# Mutational analysis of a minibinder against TusC

The target was TusC, a subunit of a sulfurtransferase complex from Alteromonadaceae. Its binding site was a largely helical surface of aromatic, aliphatic and polar residues, bordered by strands and loops.

Target sequence: MATLLIRQTHSPYDSSDASEGLDFALGATNFGHNVIVLFSGRGVLQLLNNQAPPAGTKNHAKRLNLLPLYDIEKCYVCSRSLTDFFPAALSDPTLLMNVVKPIETKEIASLLSQVDHVVTF

Starting binder sequence: SLEFLLKHALNIETQSPEYLELMEKRKENIRRVGKEMGFTEEEIEEIIASLPDINRKYVKRLMEQARRSQ

This is the structural model for those sequences.
Amino acid sequence: MATLLIRQTHSPYDSSDASEGLDFALGATNFGHNVIVLFSGRGVLQLLNNQAPPAGTKNHAKRLNLLPLYDIEKCYVCSRSLTDFFPAALSDPTLLMNVVKPIETKEIASLLSQVDHVVTF
Amino acid sequence: SLEFLLKHALNIETQSPEYLELMEKRKENIRRVGKEMGFTEEEIEEIIASLPDINRKYVKRLMEQARRSQ
């Protein structure tokens, strides 16, 4: 068993990175690892509540609700990245999905020092 | 490098007692938490049916990542 930090750094629907990162996080728990998810950079855009996905694609925000089903309870969003890429959420918190908790740069640094592996998508 | 994660995953063969135990624990959790979150029985069974595909993708990504770091 290991503790993994999965960094989600891409917006949804631009590429397969967001979907692949979610699949990887889910799969890692199925193999008995502890998983922490961190949304940073443009990855914070995955957290938009009530997404309208492109025709023929799955609703990525809806799929994030799978995280609790897979025992992934530690889901964080970088506060600096919210300021830079999703500032509307600072004024209207209902725009963010509630599966995540904001985390500051100092806390991210501490987290990075405590995990066994970091995998970035 | 992710060689540890890959070696660990390859040592857990599908259909092995270890793999089956992990999957039963996962299914139990999905049913319990899925009910609490308001998923229908049909939705829960669809999620459970997707487990082999999710596991395959995980191992495939590990193999790809291990190749790049060599």

All structures and effects on binding were computed, not measured, and reflect a model's judgment of the interface.

The 70-residue binder had three helices. Helix 1 lay against target Phe31, His33 and His117, helix 2 ran from target Asn30 to Leu69 and Tyr70, and helix 3 crossed target Phe24, Gly27 and Phe31. Each trial mutated the best design so far, called the reference, and was compared with it.

## Trial 1: L2M + K27R + M37Q + K57A

Binder Met37 rested on target Pro68 and Leu69, and Lys57 formed a salt bridge with target Asp23. Binder Leu2 made marginal contact, and Lys27 none that persisted. Predicted affinity was essentially unchanged, so the reference stayed. Met2 settled against target Val119, Gln37 loosened its hold, and Ala57 lost the bridge. The losses were probably minor or offset.

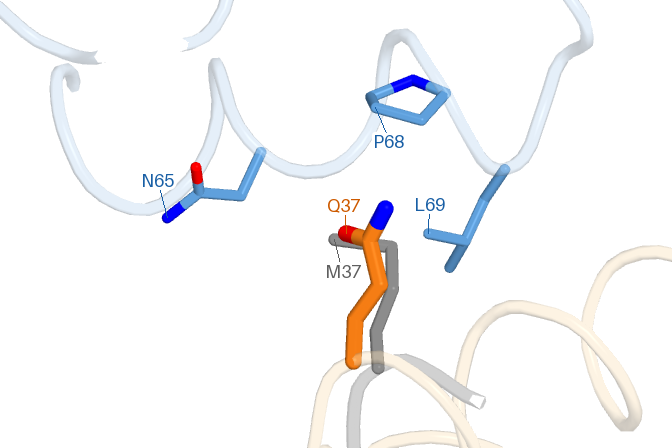
M37Q beside target Asn65, Pro68 and Leu69, with the old side chain gray, the new one orange and target residues blue. In every panel, a dashed line is a polar contact in that particular model; a bond that most other predictions lack is treated as absent in the text.

## Trial 2: L5F + N29K + S50I + Y58I

Binder Tyr58, in helix 3, covered target Phe24, Gly27, Ala28 and Phe31. Leu5 met target Leu4, His33 and His117, Asn29 hydrogen-bonded to target Leu69 and Asp71, and Ser50 grazed target Tyr70. The variant came out far behind in the prediction. It could not be placed reliably, leaving the cause unresolved.

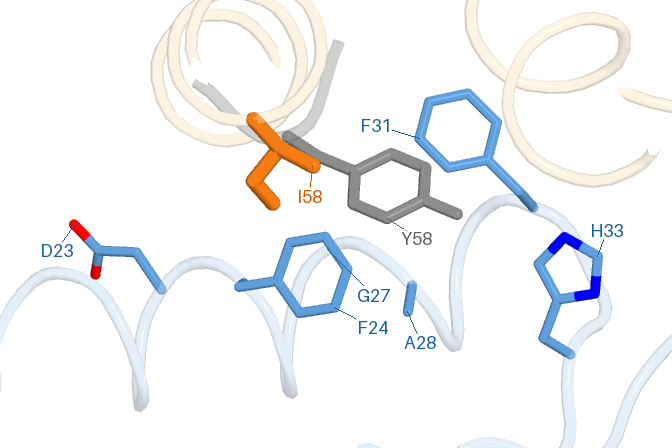
Y58I with target Phe24, Gly27, Ala28 and Phe31.

## Trial 3: Q15N + L22N

Binder Leu22, in helix 2, leaned on target Phe31, while loop residue Gln15 had no stable contact. The variant drew level in the prediction and was not retained. Asn22 only brushed target Asn30 and Gly32, suggesting that the leucine's packing was dispensable.

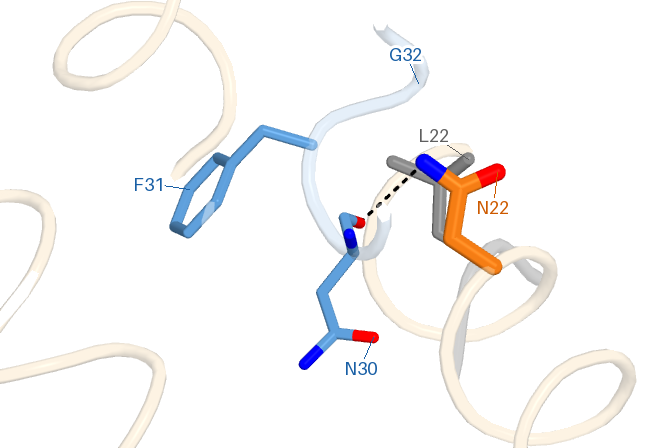
L22N near target Asn30, Phe31 and Gly32.

## Trial 4: L5Y + I12K + L51H + N55F

Binder Leu5 contacted target Leu4, His33 and His117, Ile12 met target Phe31, and Leu51 met target Tyr70. Asn55 hydrogen-bonded to target Asn30. Predicted affinity was much lower, and no dependable binding geometry emerged. Polar groups at hydrophobic contacts or crowding by the new rings could have contributed.

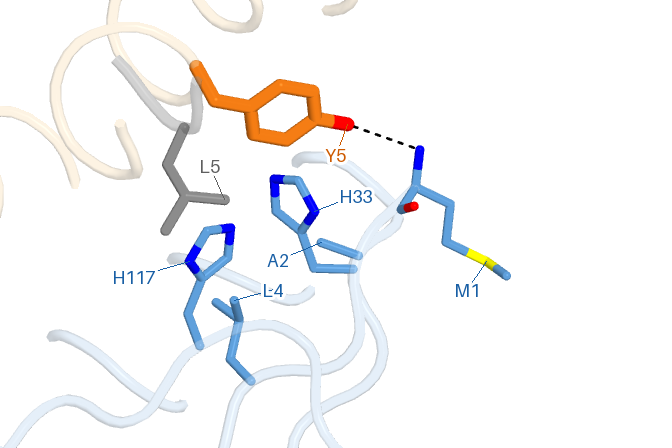
L5Y beside target Leu4, His33 and His117.

## Trial 5: I30K + Y58L

Binder Ile30, in helix 2, lay on target Leu69 and Tyr70, and Tyr58 spanned the target helix from Phe24 to Phe31. The pair fell far behind in the prediction. Lys30 kept both partners, but Leu58 no longer reached target Ala28, and binder Arg26 and Asn29 lost hydrogen bonds. Either the smaller side chain or a charge beside hydrophobic residues may have been responsible.

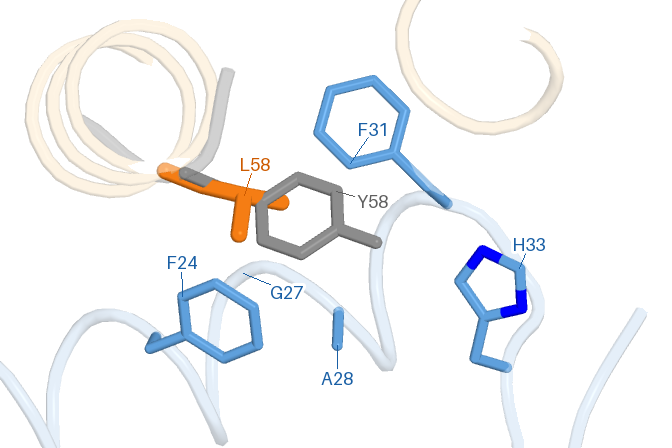
Y58L against target Phe24, Gly27, Ala28 and Phe31.

## Trial 6: R26T + I30M + M37W + Y58Q

Binder Arg26 made polar contacts with target Thr29, Asn30, Tyr70 and Asp71. Ile30 and Met37 shared target Leu69, and Tyr58 lay across target Gly27. The result was a much lower predicted affinity. Without a trustworthy modelled complex, loss of the aromatic ring could not be separated from the helix 2 changes.

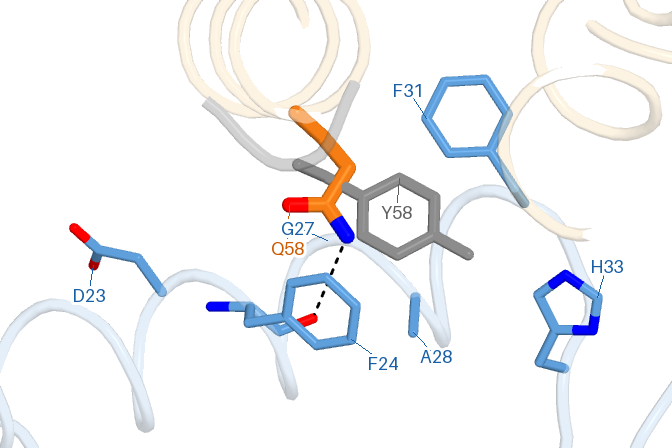
Y58Q with target Phe24, Gly27 and Phe31.

## Trial 7: F4M + M37Q

Binder Phe4, in helix 1, skimmed target Ala2 and His117, and Met37 covered target Pro68 and Leu69. Predicted affinity held steady, and the reference remained. Met4 had no lasting contact and Gln37 only faint ones. As in trial 1, close packing at position 37 appeared unnecessary.

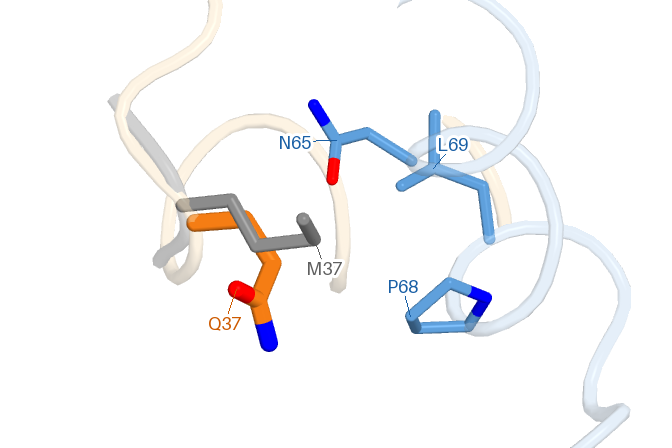
M37Q near target Pro68 and Leu69.

## Trial 8: I12V + L22N + N29S + R61Y

Binder Ile12 and Leu22 touched target Phe31, and Asn29 hydrogen-bonded to target Asp71 and the Leu69 backbone. Arg61, in helix 3, formed a salt bridge with target Glu20 while lying on target Phe24 and Phe121. This variant came out ahead in the prediction and became the reference.

Tyr61 gave up the bridge but kept both phenylalanines, which may suit an aromatic ring better than a charged chain. Val12 and Ser29 preserved their predecessors' contacts, whereas Asn22 engaged only lightly. No single mutation could be credited.

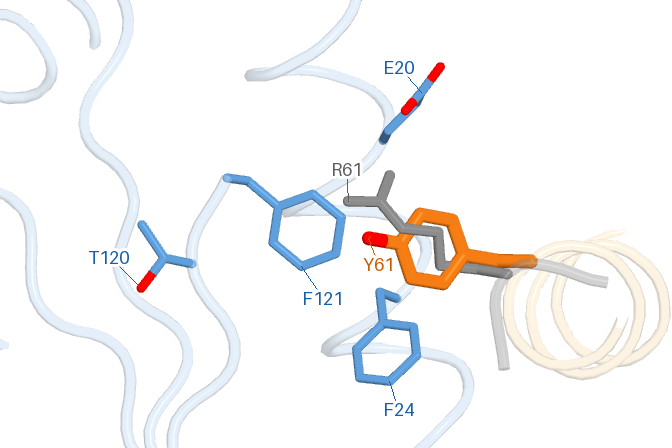
R61Y among target Glu20, Phe24 and Phe121.

## Trial 9: F4N + L62I

In the new reference, binder Phe4 rested on target His117, and Leu62 on target Phe24. Predicted affinity was lower. Asn4 lost its contact, as did binder Leu2 with target Val119, and gains along helix 3 did not compensate. Ile62 still met target Phe24. A looser helix 1 or isoleucine's β-branched shape might explain the decline.

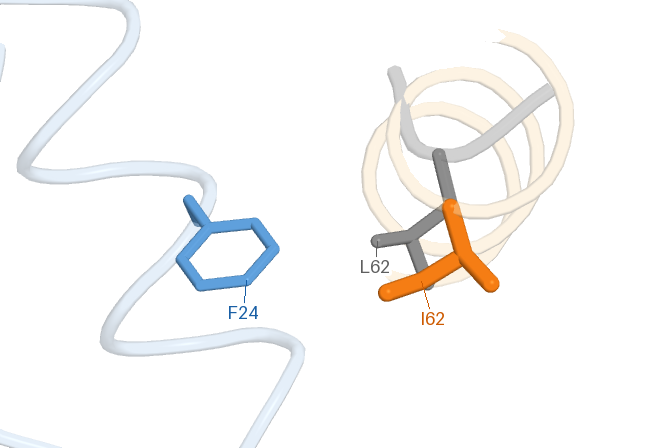
L62I beside target Phe24.

## Trial 10: Q15N + R26T

Binder Gln15 had no regular partner. Arg26, in helix 2, hydrogen-bonded to target Thr29, Asn30 and Tyr70 and formed a salt bridge with target Asp71. Predicted affinity was higher, and both mutations were carried forward.

Thr26 kept a hydrogen bond to target Asn30 and packing against target Tyr70. Binder Ser29 switched to the backbone of target Asp71, and Ile30 gained a backbone-to-backbone hydrogen bond with target Leu69. The shorter side chain may have let helix 2 seat more closely, although R26T was never tested alone and had not rescued trial 6.

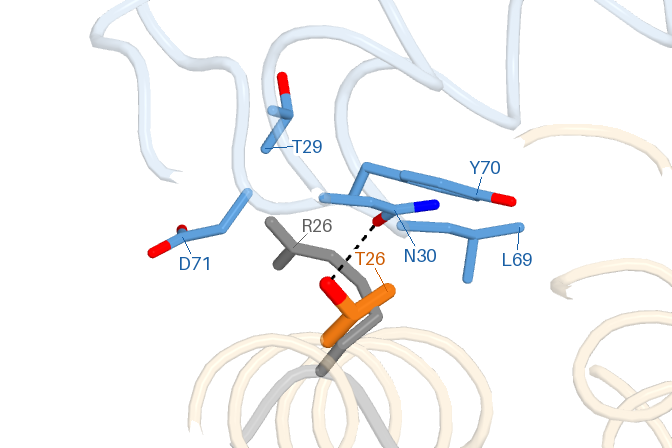
R26T with target Thr29, Asn30, Tyr70 and Asp71.

## Trial 11: N22K + S50K

Binder Asn22 lay against target Asn30 and hydrogen-bonded to its backbone, while Ser50 grazed target Tyr70. The prediction showed no clear difference, so the reference stood. Lys22 kept the packing without the bond, and Lys50 found no stable partner. Both positions seemed tolerant of a positive charge.

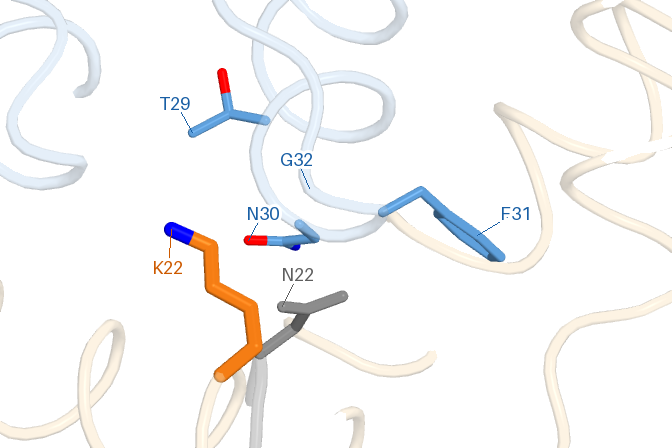
N22K near target Asn30 and Phe31.

## Trial 12: S29D + G34A + K57R + Y58I

Binder Ser29 bonded to the target backbone at Leu69 and Asp71, and Gly34 brushed target Leu69. Lys57 paired with target Asp23, and Tyr58 covered target Gly27 and its neighbours. The variant finished far behind in the prediction, with no reliable placement. Removing Tyr58 was again a suspect, as was Asp29, whose charged side chain cannot donate hydrogen bonds.

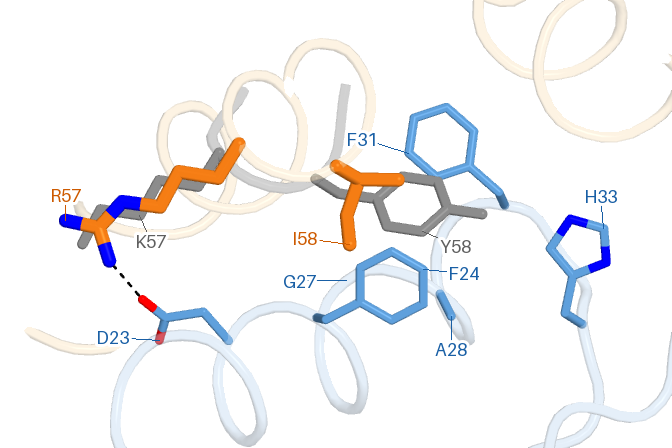
Y58I + K57R with target Asp23, Phe24, Gly27 and Phe31.

## Trial 13: F4L + F39Y

Binder Phe4 lightly touched target His117, and Phe39, in the loop after helix 2, rested on target Leu69. Predicted affinity was about the same, and neither mutation was kept. Leu4 made no persistent contact. Tyr39 maintained the packing, presumably because it preserved the ring.

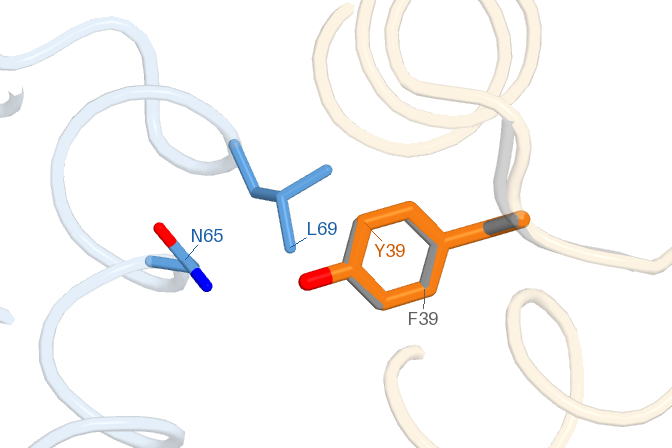
F39Y beside target Asn65 and Leu69.

## Trial 14: L51A + N55Y

In binder helix 3, Leu51 contacted target Tyr70, and Asn55 hydrogen-bonded to target Asn30 while touching target Phe31. The pair came out behind in the prediction. Ala51 scarcely reached the target, and Tyr55 bonded to the backbone of target Asn30 instead of its side chain. Reduced packing and the altered bond were both plausible costs.

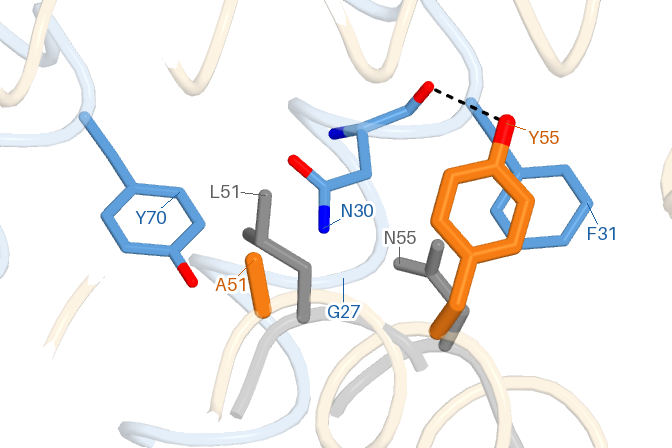
L51A + N55Y with target Asn30, Phe31 and Tyr70.

## Trial 15: S1L + F39Q + N55Q + K57L

Binder Ser1 skimmed target His117, Phe39 covered target Leu69, Asn55 bonded to target Asn30, and Lys57 paired with target Asp23. Predicted affinity was far lower. Leu1 gained packing, but Gln39 nearly lost contact, Gln55 lacked the hydrogen bond, and Leu57 lacked the salt bridge. Because trial 1 had tolerated losing that bridge, positions 39 and 55 were the likelier causes.

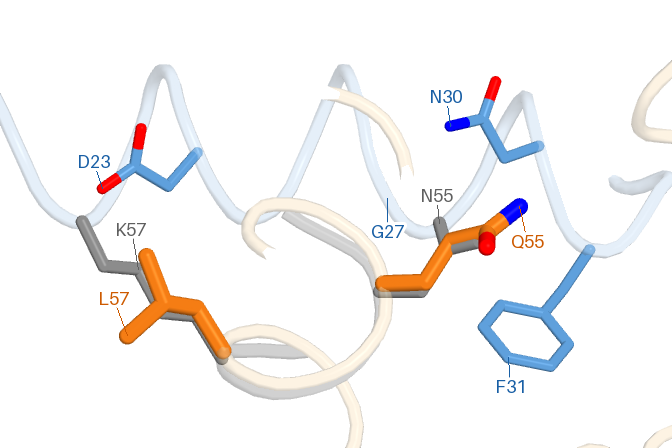
N55Q + K57L near target Asp23, Asn30 and Phe31.

## Trial 16: S1N + I47E

Binder Ser1 lay at the edge of target His117, and Ile47, in helix 3, met target Leu66. The variant was about even in the prediction and was not adopted. Asn1 had no steady partner. Glu47 kept the packing and hydrogen-bonded to target Tyr70, perhaps balancing contacts that helix 2 lost with target Asn30 and Leu69.

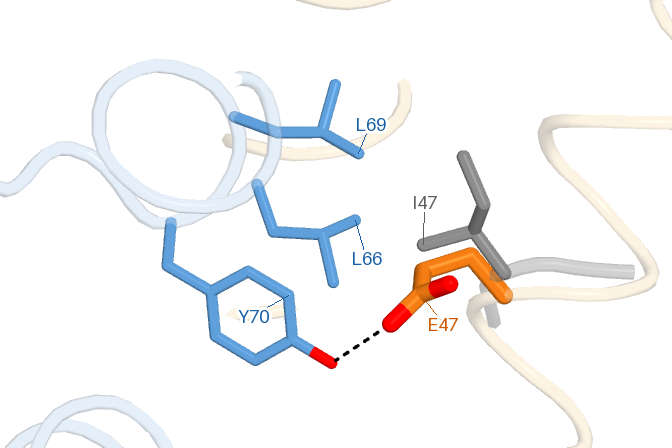
I47E among target Leu66, Leu69 and Tyr70.

## Trial 17: S1E + M23F + I30L + R32H

Binder Met23 lay on target Asn30, and Ile30 on target Leu69 and Tyr70. Ser1 and Arg32 grazed target His117 and Asp71, respectively. The prediction put this variant far behind. Glu1 and Leu30 retained their neighbours, but Phe23 and His32 had no stable contacts, and binder Asn22 and Thr26 lost their hydrogen bonds to target Asn30. Helix 2 had probably loosened there.

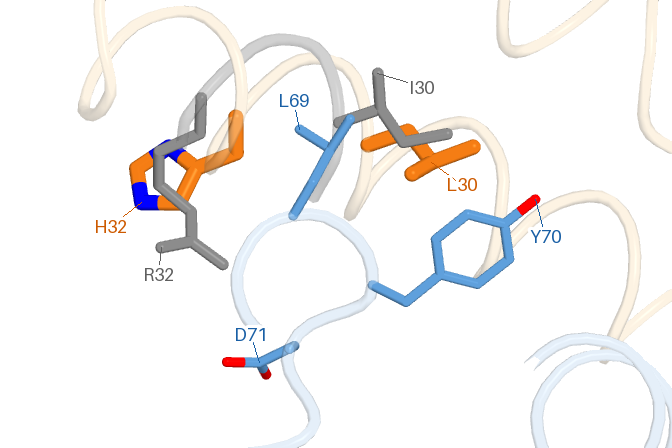
I30L + R32H with target Leu69, Tyr70 and Asp71.

## Trial 18: Y58I + Y61V

Both binder tyrosines contacted target Phe24. Tyr58 also covered target Gly27, Ala28 and Phe31, and Tyr61 reached target Phe121. Predicted affinity was much lower, and the binder's position became uncertain. Short β-branched residues probably could not cover this aromatic surface, and may also have weakened helix 3.

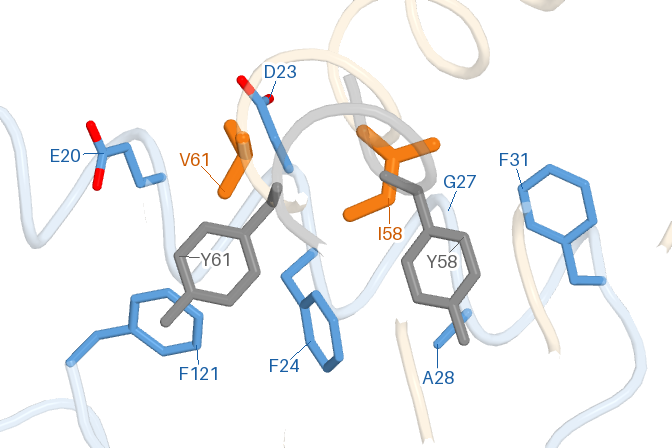
Y58I + Y61V against target Phe24, Gly27, Phe31 and Phe121.

## Trial 19: V12I + S50Y + L51V + N55F

Binder Val12 touched target Phe31, and Asn55 bonded to target Asn30. Leu51 and, faintly, Ser50 met target Tyr70. The variant ended behind in the prediction. Ile12 kept its contact, but Tyr50 and Val51 only brushed the target, and Phe55 packed without a hydrogen bond. As in trial 14, shortening position 51 and replacing Asn55 were likely but inseparable causes.

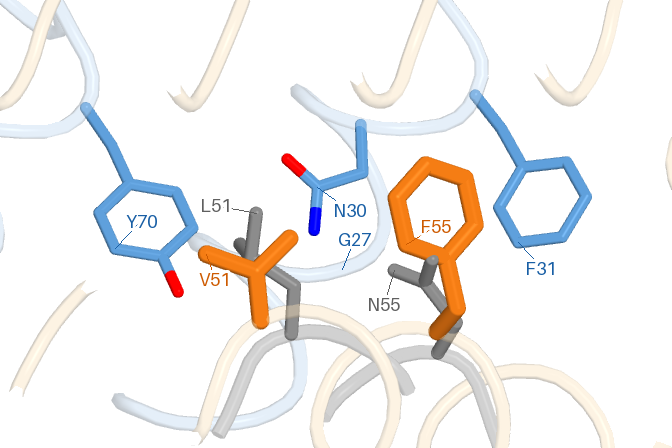
L51V + N55F with target Asn30, Phe31 and Tyr70.

## Final design

The best design came from trial 10 and carried I12V + Q15N + L22N + R26T + N29S + R61Y. Its predicted affinity was higher than that of the starting binder, and its interface was modelled with confidence.

Final binder sequence: SLEFLLKHALNVETNSPEYLENMEKTKESIRRVGKEMGFTEEEIEEIIASLPDINRKYVKYLMEQARRSQ

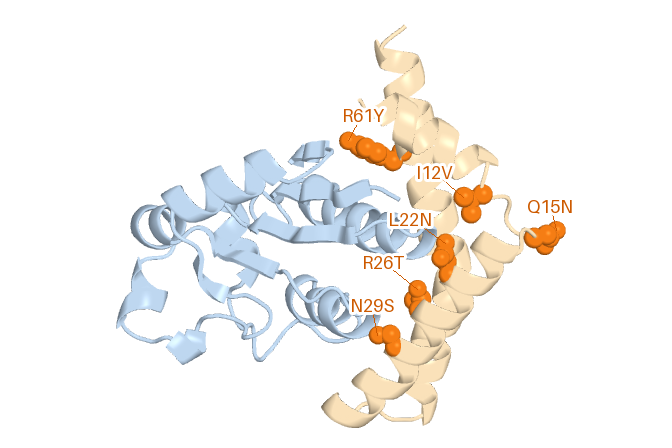
The final complex, with the target pale blue, the binder pale orange and side chains that differ from the start as orange spheres.

## What the predictions favor

The predictions favored aromatic coverage of the target surface formed by Phe24, Gly27, Ala28 and Phe31, where the small central residues probably leave room for a ring. Binder Tyr58 filled this role, and Tyr61 extended the coverage to target Phe121. Every variant with isoleucine, leucine or glutamine at position 58 fell far behind, although each carried other mutations.

Around target Asn30 and the Leu69 to Asp71 backbone, the favored design used compact hydrogen-bonding residues: binder Thr26, Ser29 and Asn55. Target Leu69 and Tyr70 were met by hydrophobic binder Ile30, Phe39 and Leu51, with tyrosine also tolerated at position 39. Salt bridges appeared less important, since both improvements removed one, and binder positions 22, 37 and 47 accepted polar replacements.

On this evidence, the predictions argue against removing the ring at binder position 58, enlarging Asn55, shortening Leu51, or disturbing the hydrogen bonds of binder Thr26 and Asn55 to target Asn30.